Engineer: The target is an X8 domain from a flowering plant of the Pentapetalae, with this sequence: MLKDNNEVKTWCIAKPSSNETALSNNLQYACDNEMVDCGILEEGNACFCPNTLINHASIAMNLYYQANGHNYWDCDFMKSGLITISDPSYGDCKY

The starting binder is a nanobody: DVQLQASGGGSVQAGGSLRLSCVASQNTFRFYSMGWYRQVPGSQRERVALILFSTLMYAGSVEGRFTISRDNAKNSIYLQMNNLKPEDSAVYYCRAKDKKTYWGQGTQVTVSS

In silico complex, binder last:
Amino acid sequence: MLKDNNEVKTWCIAKPSSNETALSNNLQYACDNEMVDCGILEEGNACFCPNTLINHASIAMNLYYQANGHNYWDCDFMKSGLITISDPSYGDCKY
Amino acid sequence: DVQLQASGGGSVQAGGSLRLSCVASQNTFRFYSMGWYRQVPGSQRERVALILFSTLMYAGSVEGRFTISRDNAKNSIYLQMNNLKPEDSAVYYCRAKDKKTYWGQGTQVTVSS
């Protein structure tokens, strides 16, 4: 049973400096989590564009972070994640 | 509800080639990831080659020698394995993923020196 704790909403995003190897591994790691549905990153869905590895990895990292309880370590991703209090959503893509 | 049928394994001499096939019982457009893993007895399955959205990922030990491909019209993925080495000997498993992860039965690859 979940309790409302009135915490400030936070998001996990990929650091701009992340290399492709880190981003690829982060994407797979996050999307392999049983509580994460990365289907929102498929072509035709709101979060598909831009079709870049960093965009898809960043959103997947956030899905993982949200599903696992917003703990600071859930956004570490081998130091490639950044926690933000600013909503990183864009267009129709809701982080 | 998803069945994955892997085939194409066998015995070859080092330096040889094999082509693995995996046919899904469902339209493969539904999966955002499909790939190949391998396992030797006593070890965890390790990623060999993976299609994840538009990204291709290969294990370092097979890069340049193995090529993964997907033919959604045939609901299939393939693994072309060239210049095979004895350390490539393993059971190879096909994997597909949407919200759930699905595994096929393995196909044995044995590379003799």

Both chains are numbered sequentially, with no antibody scheme. Where is the site?

Analyst: It spans the target's helical S24, L27, Q28, Y29, C31, D32, G39 and L41, and nearby loop residues N33, E34, V36, D37, C38 and E42. All structures and outcomes here are computed, not measured, and each effect comes from comparing modelled interfaces.

Engineer: Each round changes the template, the best binder so far, and is judged against it. We begin with F53P and S54T in CDR2, written F53->P + S54->T. The phenyl ring lies against target L27, C38, L41 and E42, while the serine grazes target N51. What happens?

Analyst: A large predicted loss, with no reliable pose. Proline probably cannot cover that largely nonpolar patch and may distort the loop, though the threonine could contribute.

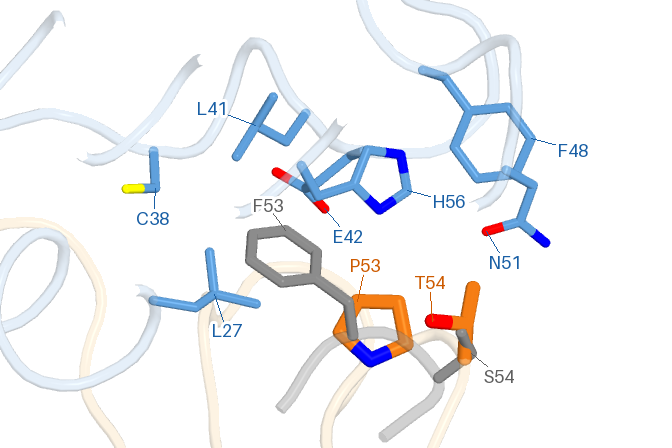
F53->P + S54->T laid onto the template's pose near target L27, C38, L41 and E42, with old side chains gray, new ones orange and target residues blue. Dashes in these pictures mark polar contacts in a single prediction; the text follows the consensus of the predictions, so the two can differ.

Engineer: What about L50->N + K99->Y? The CDR2 leucine rests on target Q28, and the CDR3 lysine on target D37.

Analyst: Predicted affinity decreases sharply, and the binder's placement becomes uncertain. Losing either a nonpolar contact or a positive charge beside an aspartate might be responsible.

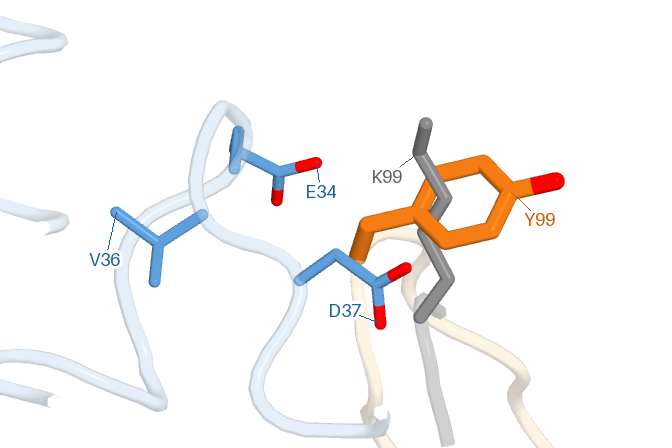
K99->Y beside target E34, V36 and D37.

Engineer: And K97->L alone? That CDR3 lysine leans against target D32.

Analyst: The modelled interaction gets much weaker, leaving no dependable pose. This acidic spot seems to suit a flexible, charged side chain better than a branched hydrocarbon.

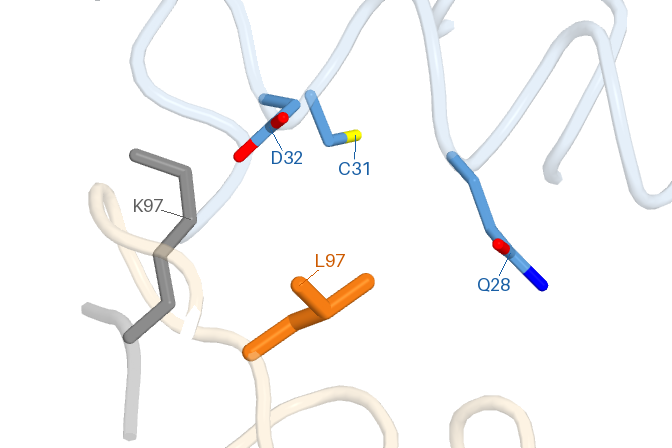
K97->L near target Q28, C31 and D32.

Engineer: Take F29->L + K97->R. The CDR1 phenylalanine only brushes target E42, and the lysine again starts against target D32.

Analyst: This is predicted to impair binding severely, and no clear arrangement emerges. Keeping the charge is not enough in this pair. Arginine may fit poorly, or the phenylalanine may support its own loop.

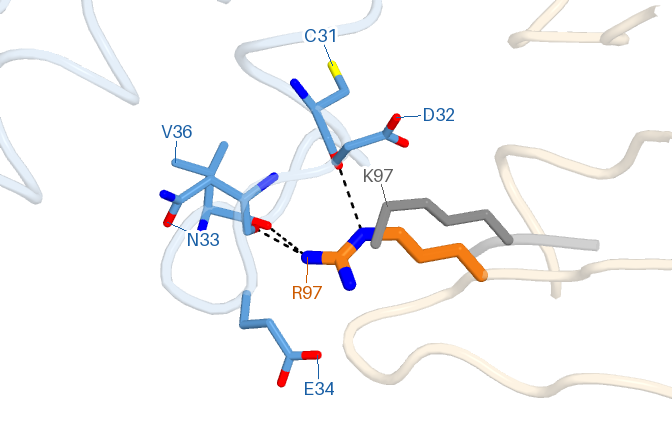
K97->R among target C31, D32, N33, E34 and V36.

Engineer: In CDR3, binder R95 forms a salt bridge with target D32. How does R95->L fare?

Analyst: It brings a large predicted loss and no trustworthy pose. Leucine cannot pair with a carboxylate, so the bridge is probably an anchor.

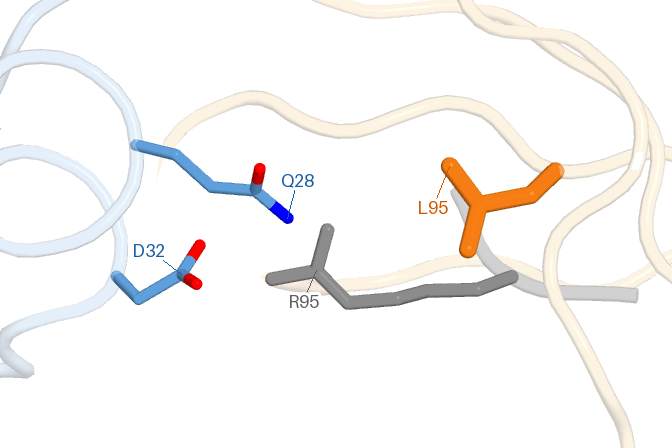
R95->L near target Q28 and D32.

Engineer: Next comes L52->W + F53->M in CDR2. The leucine contacts target L27 and Q28, and the phenylalanine covers target L27, C38, L41 and E42.

Analyst: Predicted affinity falls steeply, and the complex has no settled geometry. Both replacements are hydrophobic, so shape may be the problem: tryptophan could crowd the helix, or methionine could be too flexible.

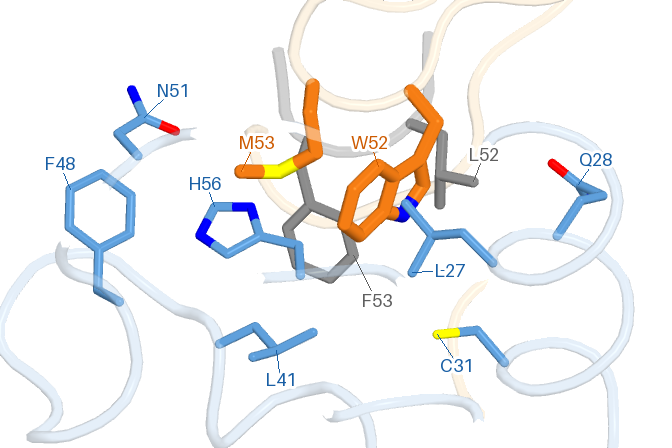
L52->W + F53->M near target L27, Q28, C31 and L41.

Engineer: What of Y32->F + L50->F? The CDR1 tyrosine hydrogen-bonds to the backbone of target C31 and lies along target C38, G39 and E42. The leucine meets target Q28.

Analyst: The modelled interaction weakens greatly, with no credible pose. Phenylalanine lacks tyrosine's hydroxyl, a plausible cause, but the second swap prevents a firm assignment.

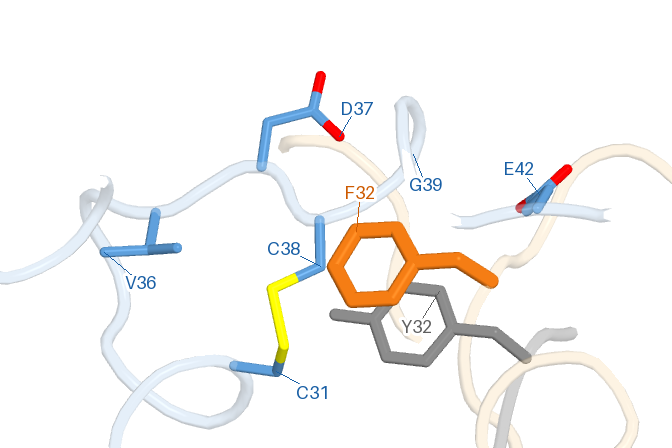
Y32->F beside target C31, C38, G39 and E42.

Engineer: And L52->A by itself, where the leucine sits on target L27 and Q28?

Analyst: The predicted loss is large, and the binder finds no convincing position. A methyl group is probably too short to cover that face of the helix.

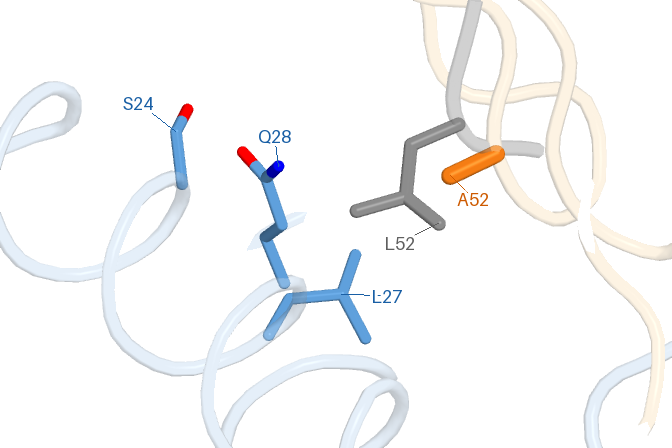
L52->A near target S24, L27 and Q28.

Engineer: Consider Y32->L + S54->K. The tyrosine has its bond to target C31 and its contacts with C38, G39 and E42 there; the serine hardly reaches target N51.

Analyst: Binding is predicted to suffer badly, again without a reliable pose. Leucine offers neither ring nor hydroxyl, which may explain it, although the lysine's effect is unknown.

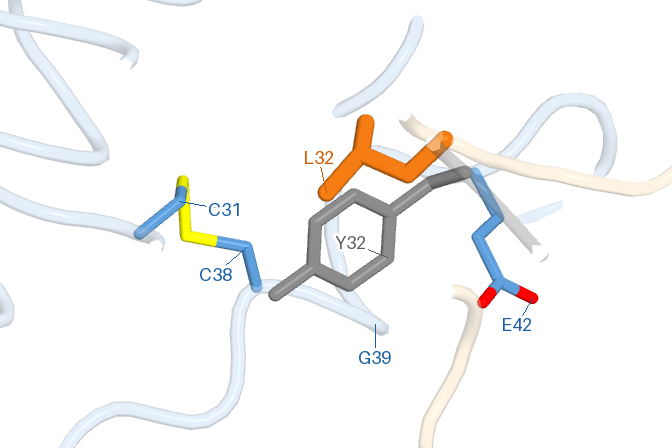
Y32->L beside target C31, C38, G39 and E42.

Engineer: How about T28->I + L50->Y? The CDR1 threonine has no consistent target contact, and the leucine rests on target Q28.

Analyst: A predicted gain, and this becomes the template. Binder I28 still makes no lasting contact, and binder Y50 only skims target Q28. The contacts don't explain the gain, and neither swap can be credited alone.

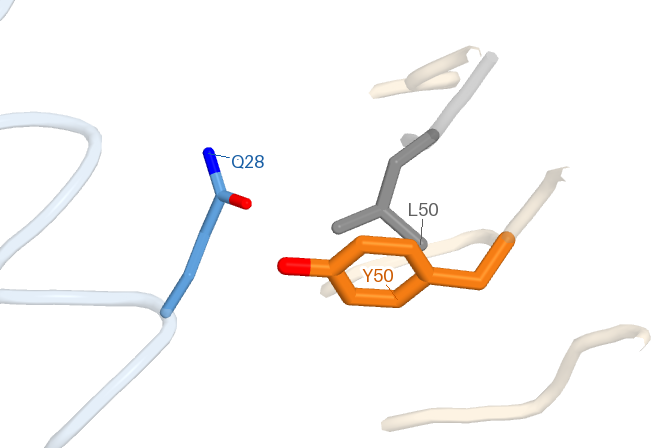
L50->Y next to target Q28.

Engineer: Now Y50->L + F53->L. The tyrosine skims target Q28, and in this template the phenylalanine contacts target C38, L41 and E42.

Analyst: Predicted affinity is essentially unchanged, so the template stays. Binder L50 only grazes target Q28, which the binder's framework R47 now presses against. Binder L53 meets target L27, L41 and E42. Neither aromatic ring appears essential, unless opposing effects cancel.

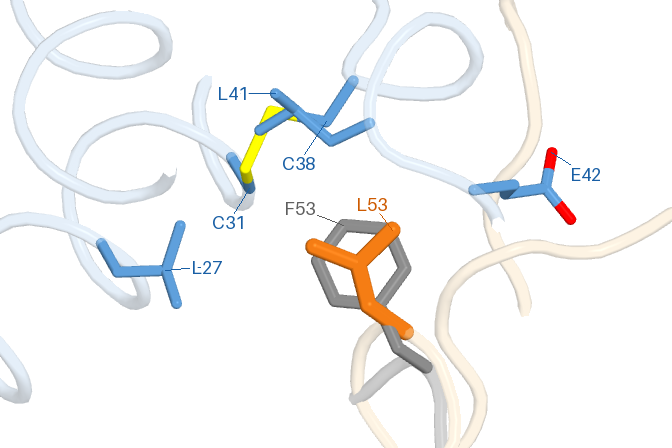
F53->L among target L27, C31, C38, L41 and E42.

Engineer: In CDR3, what does D98->M + K99->R do? The aspartate lightly touches target V36 and D37, and the lysine lies against target D37.

Analyst: The modelled interaction gets far weaker, and the pose is unresolved. The pair may disturb the loop's shape, but no contacts are available to support that.

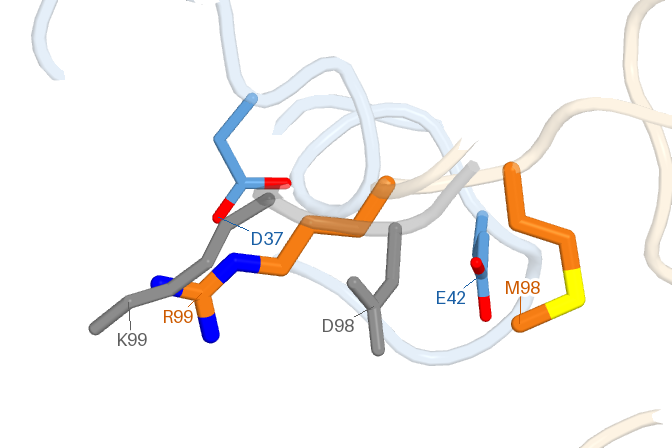
D98->M + K99->R near target D37 and E42.

Engineer: Then Y50->W + R95->L? The tyrosine is just touching target Q28. The arginine both salt-bridges target D32 and hydrogen-bonds to its backbone.

Analyst: A heavy predicted loss, with no dependable placement. R95->L alone does similar damage in the starting binder, so this says little about tryptophan.

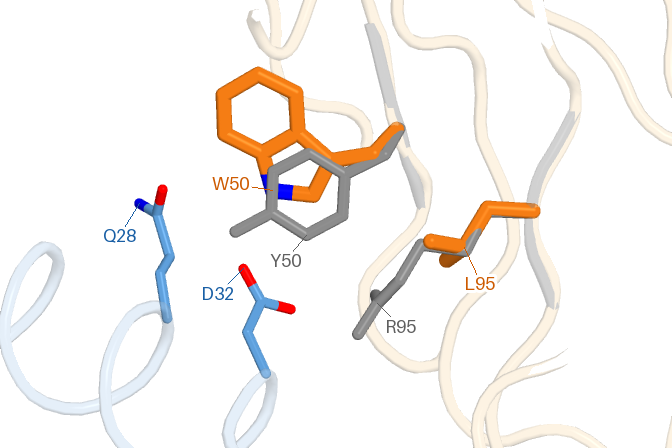
Y50->W + R95->L laid onto the template's pose near target Q28 and D32.

Engineer: What about M57->Y? This CDR2 methionine sits against target Q28 in the current template.

Analyst: It is predicted to improve binding greatly, and it is carried forward. The tyrosine contacts the same glutamine. Its flat, rigid ring probably offers a better surface for that side chain than flexible methionine does.

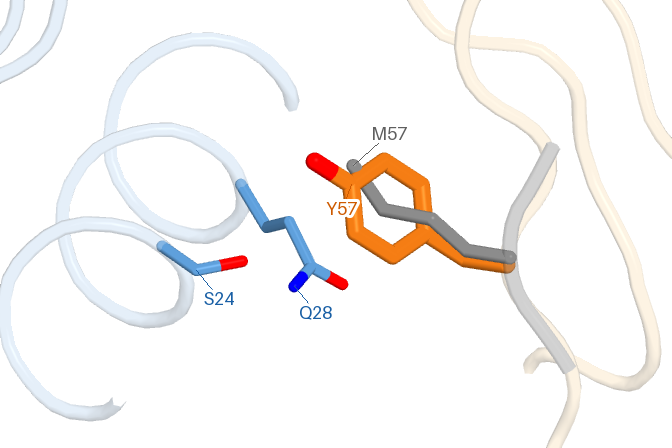
M57->Y beside target S24 and Q28.

Engineer: Take Y50->I + F53->L on that background. The tyrosine now contacts and hydrogen-bonds target Q28, and the phenylalanine covers target C31, C38, L41 and E42.

Analyst: Predicted affinity increases, so both swaps join the template. Binder I50 only brushes target Q28, and binder L53 meets target L27, L41 and E42. New contacts form between the binder's framework Y37 and target D32, binder R47 and target Q28, and binder L52 and target C31. Smaller side chains may let these neighbours settle closer. The similar earlier pair is neutral, so isoleucine or the presence of binder Y57 may matter.

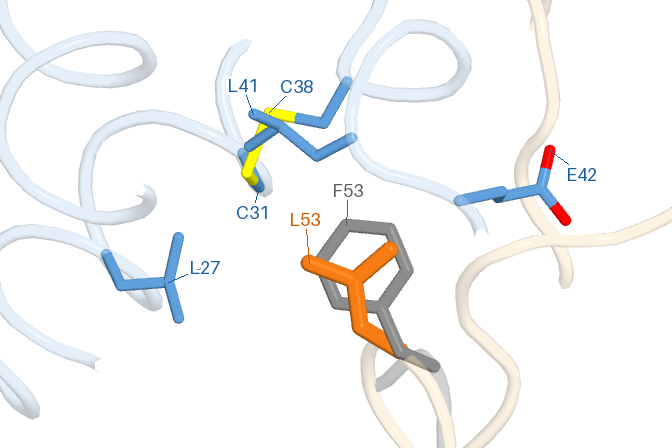
F53->L among target L27, C31, C38, L41 and E42.

Engineer: And R95->F, with the arginine still holding target D32 by both side chain and backbone?

Analyst: The modelled interaction becomes much weaker. The phenylalanine has no stable target contact, and binder Y37 stops packing against target D32. Binder K97 now touches that aspartate and binder Y32 bonds to the backbone of target C31, but these apparently cannot replace the salt bridge.

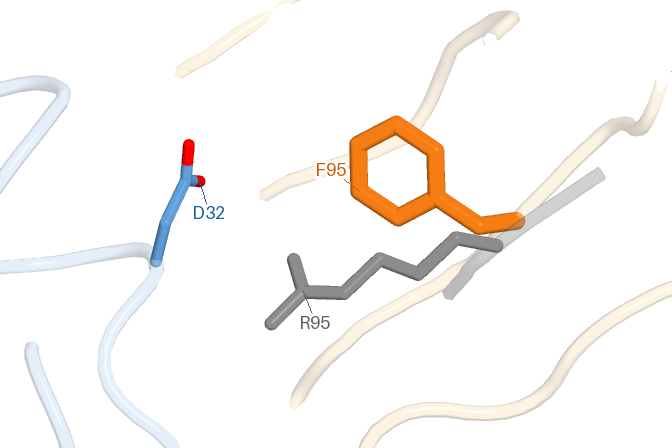
R95->F facing target D32.

Engineer: What happens with Y57->N + D98->I? The tyrosine lies against target Q28, and the aspartate grazes target D37.

Analyst: There is a large predicted loss. Binder N57 scarcely reaches target S24 and Q28, while binder I98 still only grazes target D37. Binder I50 closes onto target Q28, but binder Y37 loses its packing on target D32. Removing the ring is a likely cause, given its earlier benefit, though the other swap may contribute.

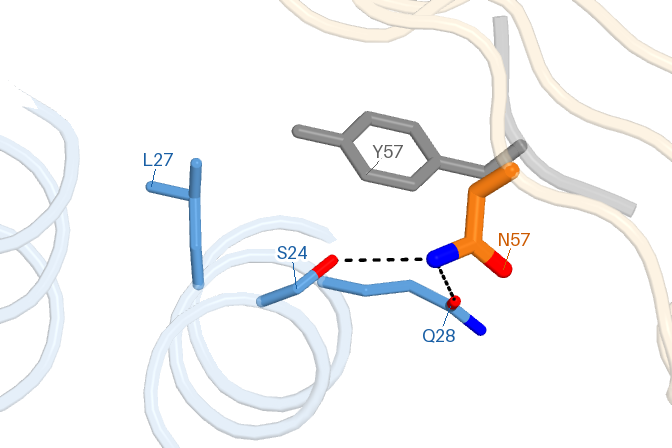
Y57->N near target S24, L27 and Q28.

Engineer: Which design is best overall?

Analyst: The template carrying T28->I + L50->I + F53->L + M57->Y. Its interface is modelled with confidence, and it is a large predicted gain over the start. Its sequence is: DVQLQASGGGSVQAGGSLRLSCVASQNIFRFYSMGWYRQVPGSQRERVAIILLSTLYYAGSVEGRFTISRDNAKNSIYLQMNNLKPEDSAVYYCRAKDKKTYWGQGTQVTVSS

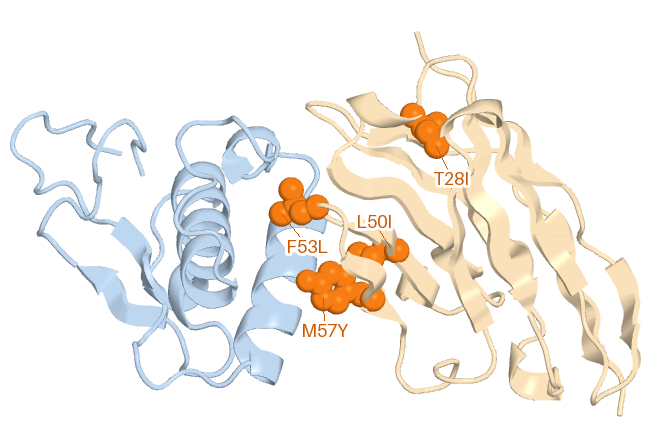
The whole final complex, with the target pale blue, the binder pale orange and side chains that differ from the start as orange spheres.

Engineer: So what does this target want from a binder?

Analyst: The predictions favor arginine at binder position 95 to pair with target D32, joined by the binder's framework R47 and Y37. Along the target's helix, they favor tyrosine at binder 57 against Q28, and leucine at binder 52 across L27, Q28 and C31. Binder 53 suits leucine or phenylalanine over target L41 and E42, and isoleucine at binder 50 works alongside the leucine.

In the best design, binder Y32 hydrogen-bonds to the backbone of target V36 and C38, binder K97 bonds to the backbone of target V36, and binder T101 rests on target E34. Those are best kept, although the threonine is untested.

The clearest things to avoid are hydrophobic replacements for binder R95 or K97, and shrinking binder L52 to alanine. Changes to binder Y32, D98 and K99 also accompany large predicted losses, but only in pairs, so their individual roles remain uncertain.